# Mutating a nanobody against a GspE N-terminal domain

The target is a type II secretion system protein GspE N-terminal domain-containing protein from a Gammaproteobacteria bacterium.

Target sequence: MQTQRFGQFLINRGVVSEADIYAALASQEAEKDQLGQIAIKQGYLTVKQVMEVLREQAGTALYFGEVAISMGYLSEEELYLLLQFQQDSRPRLGEILVETGKLTGRERDRLLQEFKALSDRGEQAVHDKGAAVTGN

Starting nanobody, numbered sequentially: QVQLVESGGGLVQAGGSLRLSCTASGRTSGLSVMAWFRQAPGKEREFLATVNWNTGSTYYMDSVKGRFTISRDKGKNTVYLQMDSLKPEDTAVYYCTAKVLGPYSKQYWGQGTQVTVSS

Predicted complex (target, then binder):
């Protein structure tokens, strides 16, 4: 919900279609880093451990995180955090729209600035009246 | 083989600040991440912030972003949590954790330090 605020803003401005946004969101999800890569990058597993987890995972219906926990390499708390890092590894919606030719880089930058300005005014007005916060 | 000792907890008025410290000792070769969690009475343990020990890169949960700052001093094997603009909702036991990479990669936990924010 929060990550789609910019997408809805773009649809409302008529600069992209709903179909463009849905395709870009699908690409965003498909381009996220794999959990093993995140675990190495963030210092939670070694390369050797990730390979061991992948080998143990092979031929099972279990997810990487479940296997890593069963092997004693991760705790549930660490897995939760790594999943948050994985979500944050996705390219931003505006980047995908530029790459796929739905916006120019200049249009993306201008529209992000407008979106940010509207969010700031909304936050100020909400603060004066005691309500909602901006997102990205 | 790794001991974590937290300090700096206590009673503080809403709007106040506290600085928590956590020092790692023992077999700290392979220390790769330090982090802070908290647990309020009757609630599940909540992740707050983490720092990559080698790069210094940090990550914060939205609930504390802008109010809490994690930092490290590699020379002292110590991680800090600077907590500003404290609210009664921040009342909890705060736990330090450390991830040590090796043949059996382990996550270690401190005993926790109580933080109480009065209204």
């Amino acid at each position: 919900m929060q990550t789609q605020r910019f997408g809805q803003f773009l649809i409302n401005r008529g600069v992209v279609s709903e179909a463009d946004i849905y395709a870009a969101l699908a690409s965003q999800e498909a381009e996220k880093d794999q959990l093993g890569q995140i675990a190495i990058k963030q210092g939670y597993l070694t390369v050797k451990q990730v390979m061991e987890v992948l080998r143990e995972q092979a031929g099972t219906a279990l997810y990487f995180g479940e296997v890593a926990i069963s092997m004693g390499y991760l705790s549930e708390e660490e897995l939760y955090l790594l999943l948050q890092f994985q979500q944050d590894s996705r390219p931003r919606l505006g980047e995908i729209l530029v790459e796929t030719g739905k916006l120019t880089g200049r249009e993306r930058d201008r529209l992000l600035q407008e979106f940010k300005a509207l969010s700031d005014r909304g936050e100020q007005a909400v603060h004066d009246k005691g309500a909602a916060v901006t997102g990205n | 083989q790794v001991q974590l000792v937290e300090s700096g907890g206590g009673l503080v008025q809403a709007g106040g600040s506290l600085r928590l410290s956590c020092t790692a000792s023992g077999r700290t070769s392979g220390l790769s991440v330090m982090a802070w969690f908290r647990q309020a009475p009757g609630k599940e343990r909540e992740f707050l912030a983490t720092v990559n020990w080698n790069t210094g890169s940090t990550y914060y949960m939205d609930s504390v972003k802008g109010r809490f700052t994690i930092s490290r001093d590699k020379g002292k094997n110590t991680v800090y949590l600077q907590m500003d603009s404290l609210k009664p909702e921040d009342t909890a036991v705060y736990y330090c954790t450390a991830k040590v990479l090796g043949p059996y990669s382990k996550q270690y936990w401190g005993q926790g330090t109580q933080v109480t924010v009065s209204s």

Every structure and binding effect here is computed rather than measured.

## 1. Does V33P/L101Y/G102D/S105R strengthen or weaken the complex?

Prediction: It weakens it greatly.

In the baseline, the starting nanobody, V33 in CDR1 rests against the target's G43 and Y44. In CDR3, L101 lies along target loop residues G43 to T46, while S105 and the backbone of G102 hydrogen-bond to the target's Q49. Larger CDR3 side chains may crowd this patch, but the mutant has no reliable modelled pose to show it.

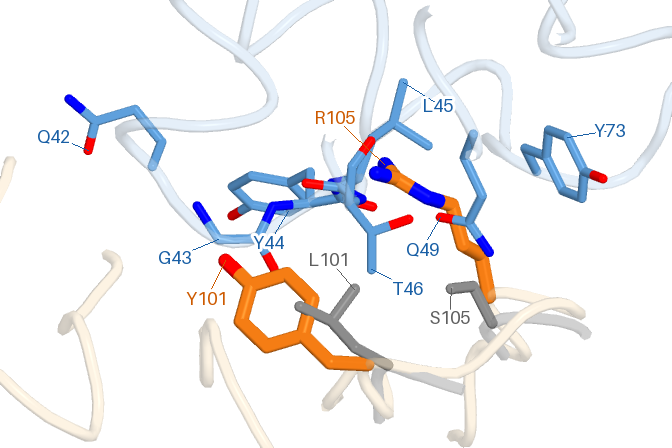
L101Y and S105R overlaid on the baseline pose near G43 to T46 and Q49, with old side chains gray, new ones orange and target residues blue. Dashes in these pictures mark polar contacts in a single prediction; the text counts only contacts that most of the models share.

## 2. Should P103L go into the affinity-maturation round?

Prediction: No, it seems to undermine binding severely.

P103 only grazes the target's Q49 and Y73, so its contacts don't explain why the leucine mutant cannot be placed with confidence. Proline restricts the backbone and may hold CDR3 in shape for its neighbours.

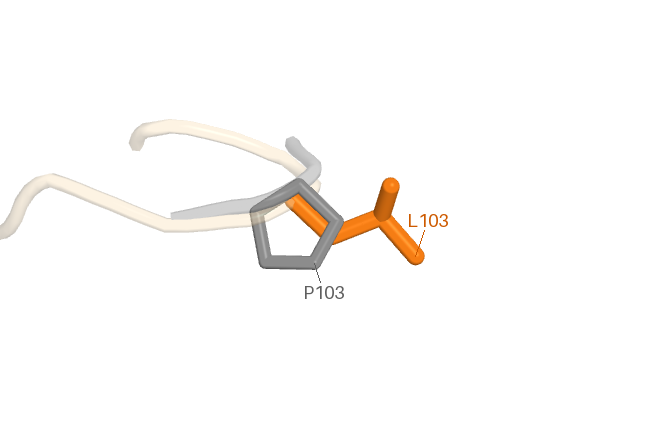
P103L, with no target residue near enough to draw.

## 3. Is T50D/L101R/S105K/Q107T tolerated without loss of affinity?

Prediction: No, much affinity is lost.

In the baseline, T50 in CDR2 hydrogen-bonds to the target's Y44 and touches L81, while Q107 in CDR3 bonds to the target's S75 and leans on E78. The mutations put charges at positions 50, 101 and 105, where covering them may be costly. No dependable pose emerges, and no single mutation can be blamed.

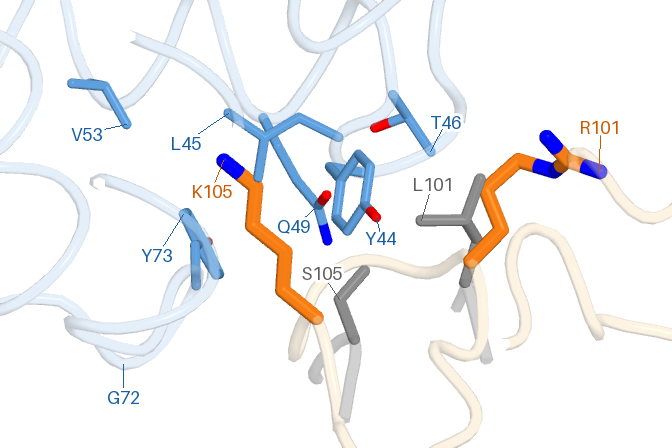
L101R and S105K overlaid on the baseline pose near Y44, L45, T46, Q49 and Y73.

## 4. Does L101D strengthen or weaken the complex?

Prediction: It weakens it sharply.

Leucine covers the target's G43, Y44, L45 and T46, whereas the aspartate mutant finds no convincing pose. A short, charged side chain probably cannot replace that nonpolar contact, and shedding its surrounding water is expensive.

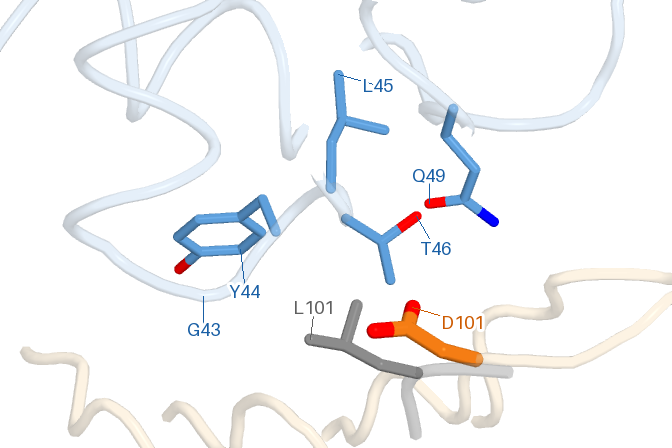
L101D beside target residues G43 to T46 and Q49.

## 5. Should N52Q/Y59H/L101V/P103L go into the affinity-maturation round?

Prediction: No, it seems to reduce binding.

In the baseline's CDR2, N52 skims target residues K41 to G43, and Y59 lies against L81 and F85 on a target helix while hydrogen-bonding to D88. Histidine and valine offer less nonpolar surface than Y59 and L101, and P103L was already unfavorable alone. The mutant's pose is too uncertain to separate these effects.

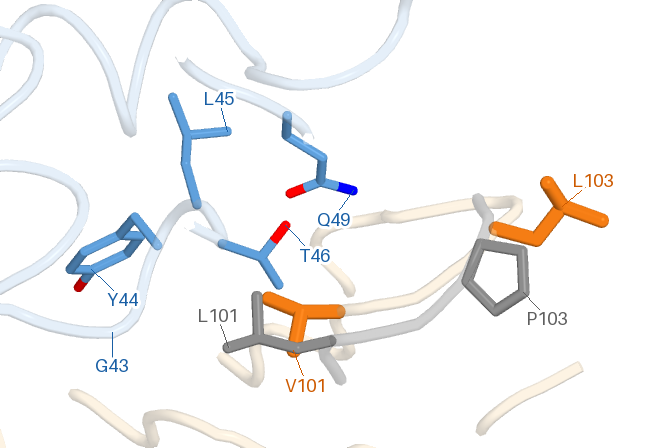
L101V and P103L near target residues G43 to T46 and Q49.

## 6. Is V33A tolerated without loss of affinity?

Prediction: Yes, and affinity even improves.

Alanine touches the target's G43 and Y44, just as valine did, but the interface shifts around it. The nanobody's N52 now meets the target's Q42, S57 hydrogen-bonds to Q42, and framework F47 reaches the target's Y80. In exchange, Y59 loses L81, and L101 eases off G43 and Y44.

The smaller side chain probably lets the nanobody settle more comfortably against the target loop. V33A joins the baseline.

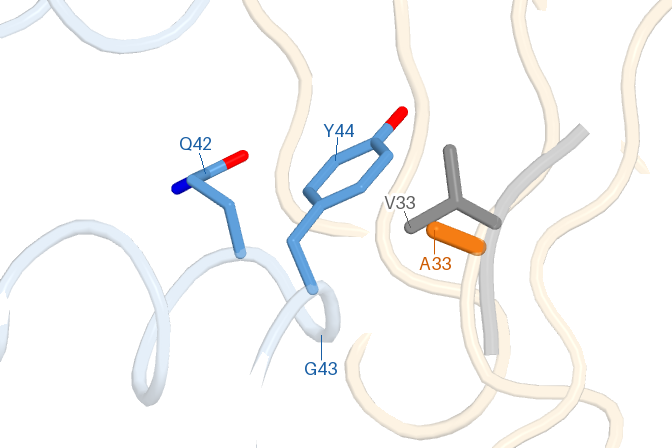
V33A beside target residues Q42, G43 and Y44.

## 7. Does S57N/Y104S/K106R/Q107V strengthen or weaken the complex?

Prediction: It weakens it.

N57 merely brushes the target's K41 and Q42, giving up serine's hydrogen bond to Q42. V107 still touches the target's E78, but has no polar group to bond with S75. F47 also loses the target's Y80. Positions 104 and 106 make little or no contact before or after, so the missing hydrogen bonds are a plausible cause.

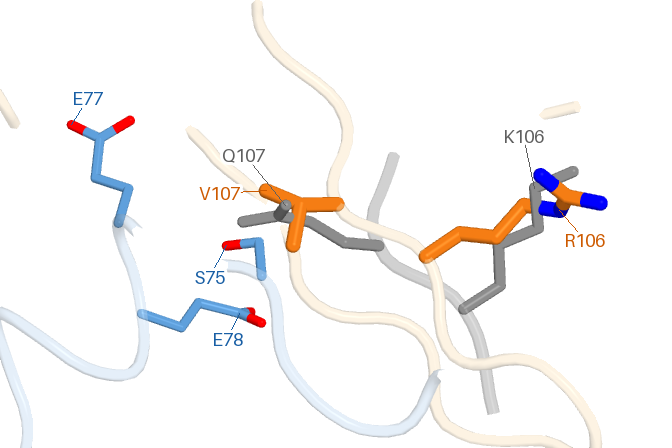
Q107V and K106R, with target residues S75, E77 and E78.

## 8. Should A33K go into the affinity-maturation round?

Prediction: No, it seems to damage binding badly.

Alanine sits against the target's G43 and Y44, where even valine appeared less comfortable. Lysine brings length and charge to that spot, and the complex can no longer be modelled reliably.

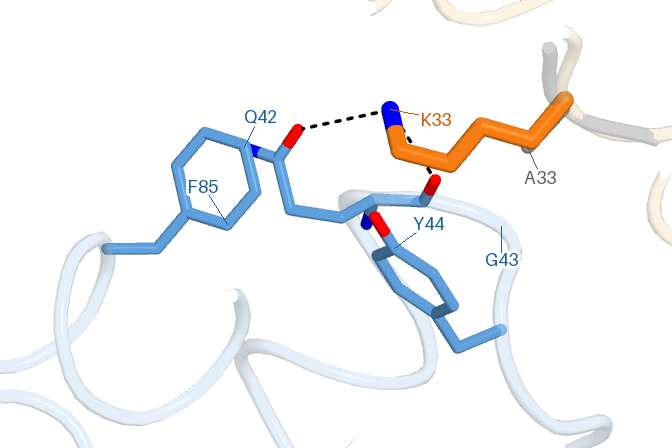
A33K near target residues Q42, G43, Y44 and F85.

## 9. Is A33L tolerated without loss of affinity?

Prediction: No, affinity falls steeply.

Leucine is uncharged, yet it too leaves no trustworthy pose. Taken with the valine and lysine results, this suggests that space beside the target's G43 and Y44 is the main constraint.

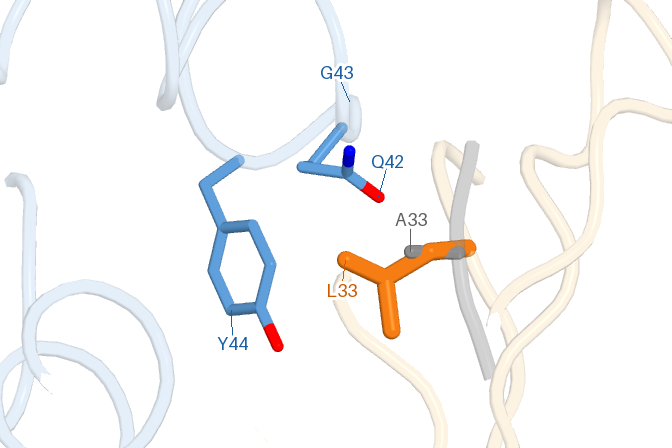
A33L beside target residues Q42, G43 and Y44.

## 10. Does A33N/S57Q/Y59K/K99L strengthen or weaken the complex?

Prediction: It weakens it considerably.

The baseline's K99 in CDR3 lies against the target's Y44, hydrogen-bonds to the Y73 backbone and forms a salt bridge with E78. Leucine can make neither polar interaction. The mutant also enlarges position 33, alters the Q42 partner at 57 and removes the Y59 ring. With no credible pose, any of these could contribute.

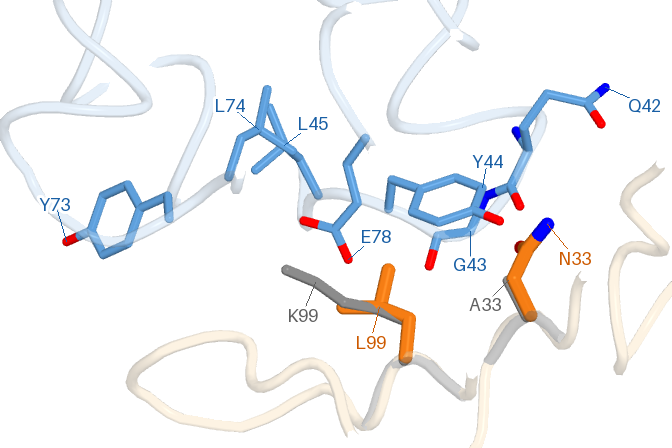
K99L and A33N overlaid on the baseline pose near G43, Y44, Y73 and E78.

## 11. Should S32N/A33P/K99R/G102V go into the affinity-maturation round?

Prediction: No, it seems to erode binding heavily.

The baseline's S32 hydrogen-bonds to the target's G43 backbone, so this mutant changes both CDR1 residues touching that loop. Arginine keeps K99's charge with a bulkier tip, and valine restricts the backbone at 102, near the target's Q49. Crowding is possible, though the pose remains unresolved.

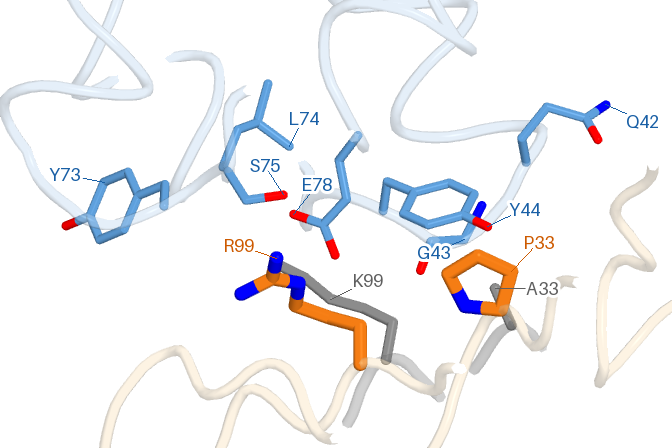
K99R and A33P overlaid on the baseline pose near G43, Y44, Y73 and E78.

## 12. Is Y59R tolerated without loss of affinity?

Prediction: No, the loss is large.

Tyrosine nestles against the target's Q84, F85 and D88, hydrogen-bonding to D88 and the Q84 backbone. Arginine keeps touching F85 and forms a salt bridge with D88, but loses Q84. The bond from S57 to the target's Q42 also disappears. An exposed charge pair apparently cannot make up for the ring's fit along this helix.

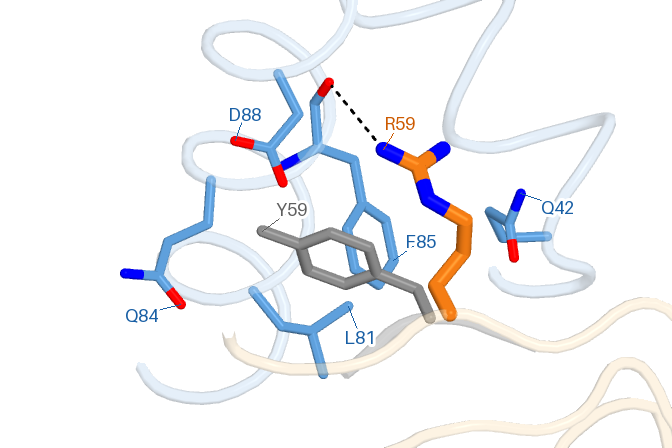
Y59R with target residues L81, Q84, F85 and D88.

## 13. Does L31I/T55D/S105P/Q107T strengthen or weaken the complex?

Prediction: It strengthens it.

P105 trades serine's hydrogen bond to the target's Q49 for close contact with L45, Q49 and Y73. T107 hydrogen-bonds to the target's E78, where glutamine bonded to S75. The nanobody's Y104 now meets the target's G72 and bonds to the M71 backbone. Y59 gains a bond to the F85 backbone, while S57 loses its bond to Q42.

Positions 31 and 55 make no lasting target contact before or after. Proline may both stiffen CDR3 and cover nonpolar surface, but no mutation is isolated here. All four join the baseline.

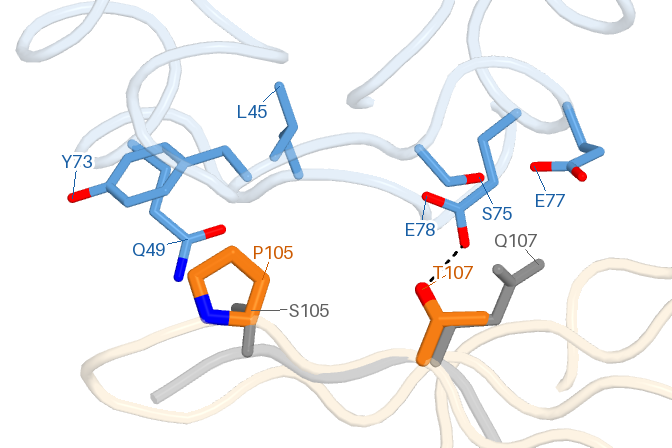
S105P and Q107T with target residues L45, Q49, Y73 and E78.

## 14. Should A35S/Y59D/G102Q/Y104W go into the affinity-maturation round?

Prediction: No, it seems to cut binding drastically.

Y59D removes the ring and puts a negative charge near the target's D88, which probably repels it. G102Q and Y104W add bulk where CDR3 bonds to the target's Q49 and M71, while A35 in CDR1 only grazes Y44. No clear pose emerges to apportion the loss.

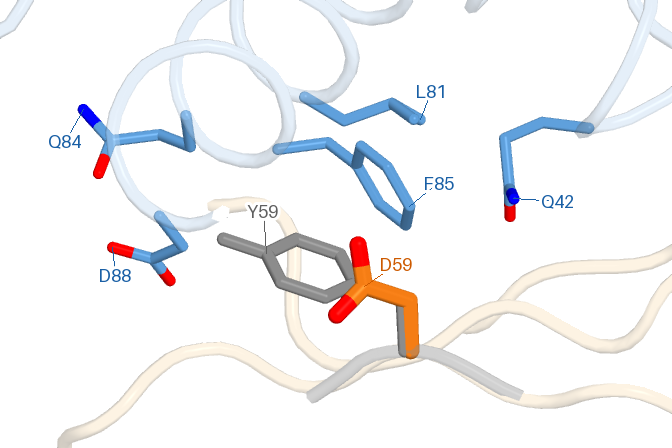
Y59D overlaid on the baseline pose near Q84, F85 and D88.

## 15. Is A33V/G102D/P105S/T107Q tolerated without loss of affinity?

Prediction: No, affinity drops markedly.

Three mutations restore starting residues. V33 still meets the target's G43 and Y44, S105 regains its bond to Q49 but loses L45, and Q107 bonds to S75 and E78. D102 loses glycine's backbone bond to Q49. Farther away, Y59 loses the target's Q84 and its bond to the F85 backbone.

The result fits the earlier preference for A33, although these effects cannot be separated.

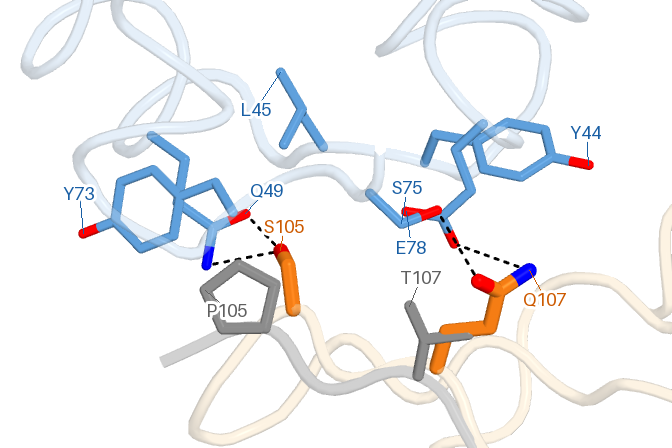
P105S and T107Q with target residues L45, Q49, Y73, S75 and E78.

## What this target wants from a binder

The best design is mutant 13, carrying L31I/V33A/T55D/S105P/Q107T. It is predicted to bind far better than the starting nanobody, with moderate confidence in the modelled interface.

Final sequence: QVQLVESGGGLVQAGGSLRLSCTASGRTSGISAMAWFRQAPGKEREFLATVNWNDGSTYYMDSVKGRFTISRDKGKNTVYLQMDSLKPEDTAVYYCTAKVLGPYPKTYWGQGTQVTVSS

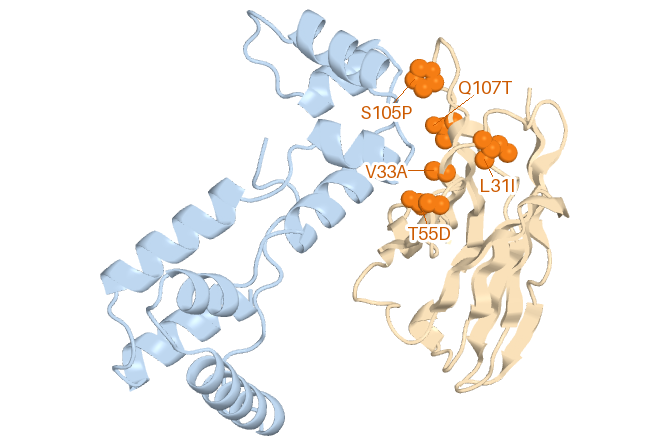
The final complex, with the target pale blue, the nanobody pale orange and side chains that differ from the start as orange spheres.

Single mutations give the clearest guidance. The predictions favor a small alanine at 33 against the target's G43 and Y44, nonpolar leucine at 101 along Y44 to T46, and tyrosine at 59 on the helix bearing Q84, F85 and D88. They also favor proline at 103, perhaps for loop shape.

Support for the rest comes from combined mutations and modelled contacts. It points to S32 bonding to the target's G43, positively charged K99 and polar T107 at E78, and glycine at 102 by Q49. P105 covers the target's L45 and Y73, with Y104 alongside at M71 and G72. Framework residues F37, R45 and W109 meet the target's E77 and F47 meets L81, though none was varied.

The predictions disfavor bulk at 33, a negative charge at 101, leucine at 103, and trading the ring at 59 for a salt bridge.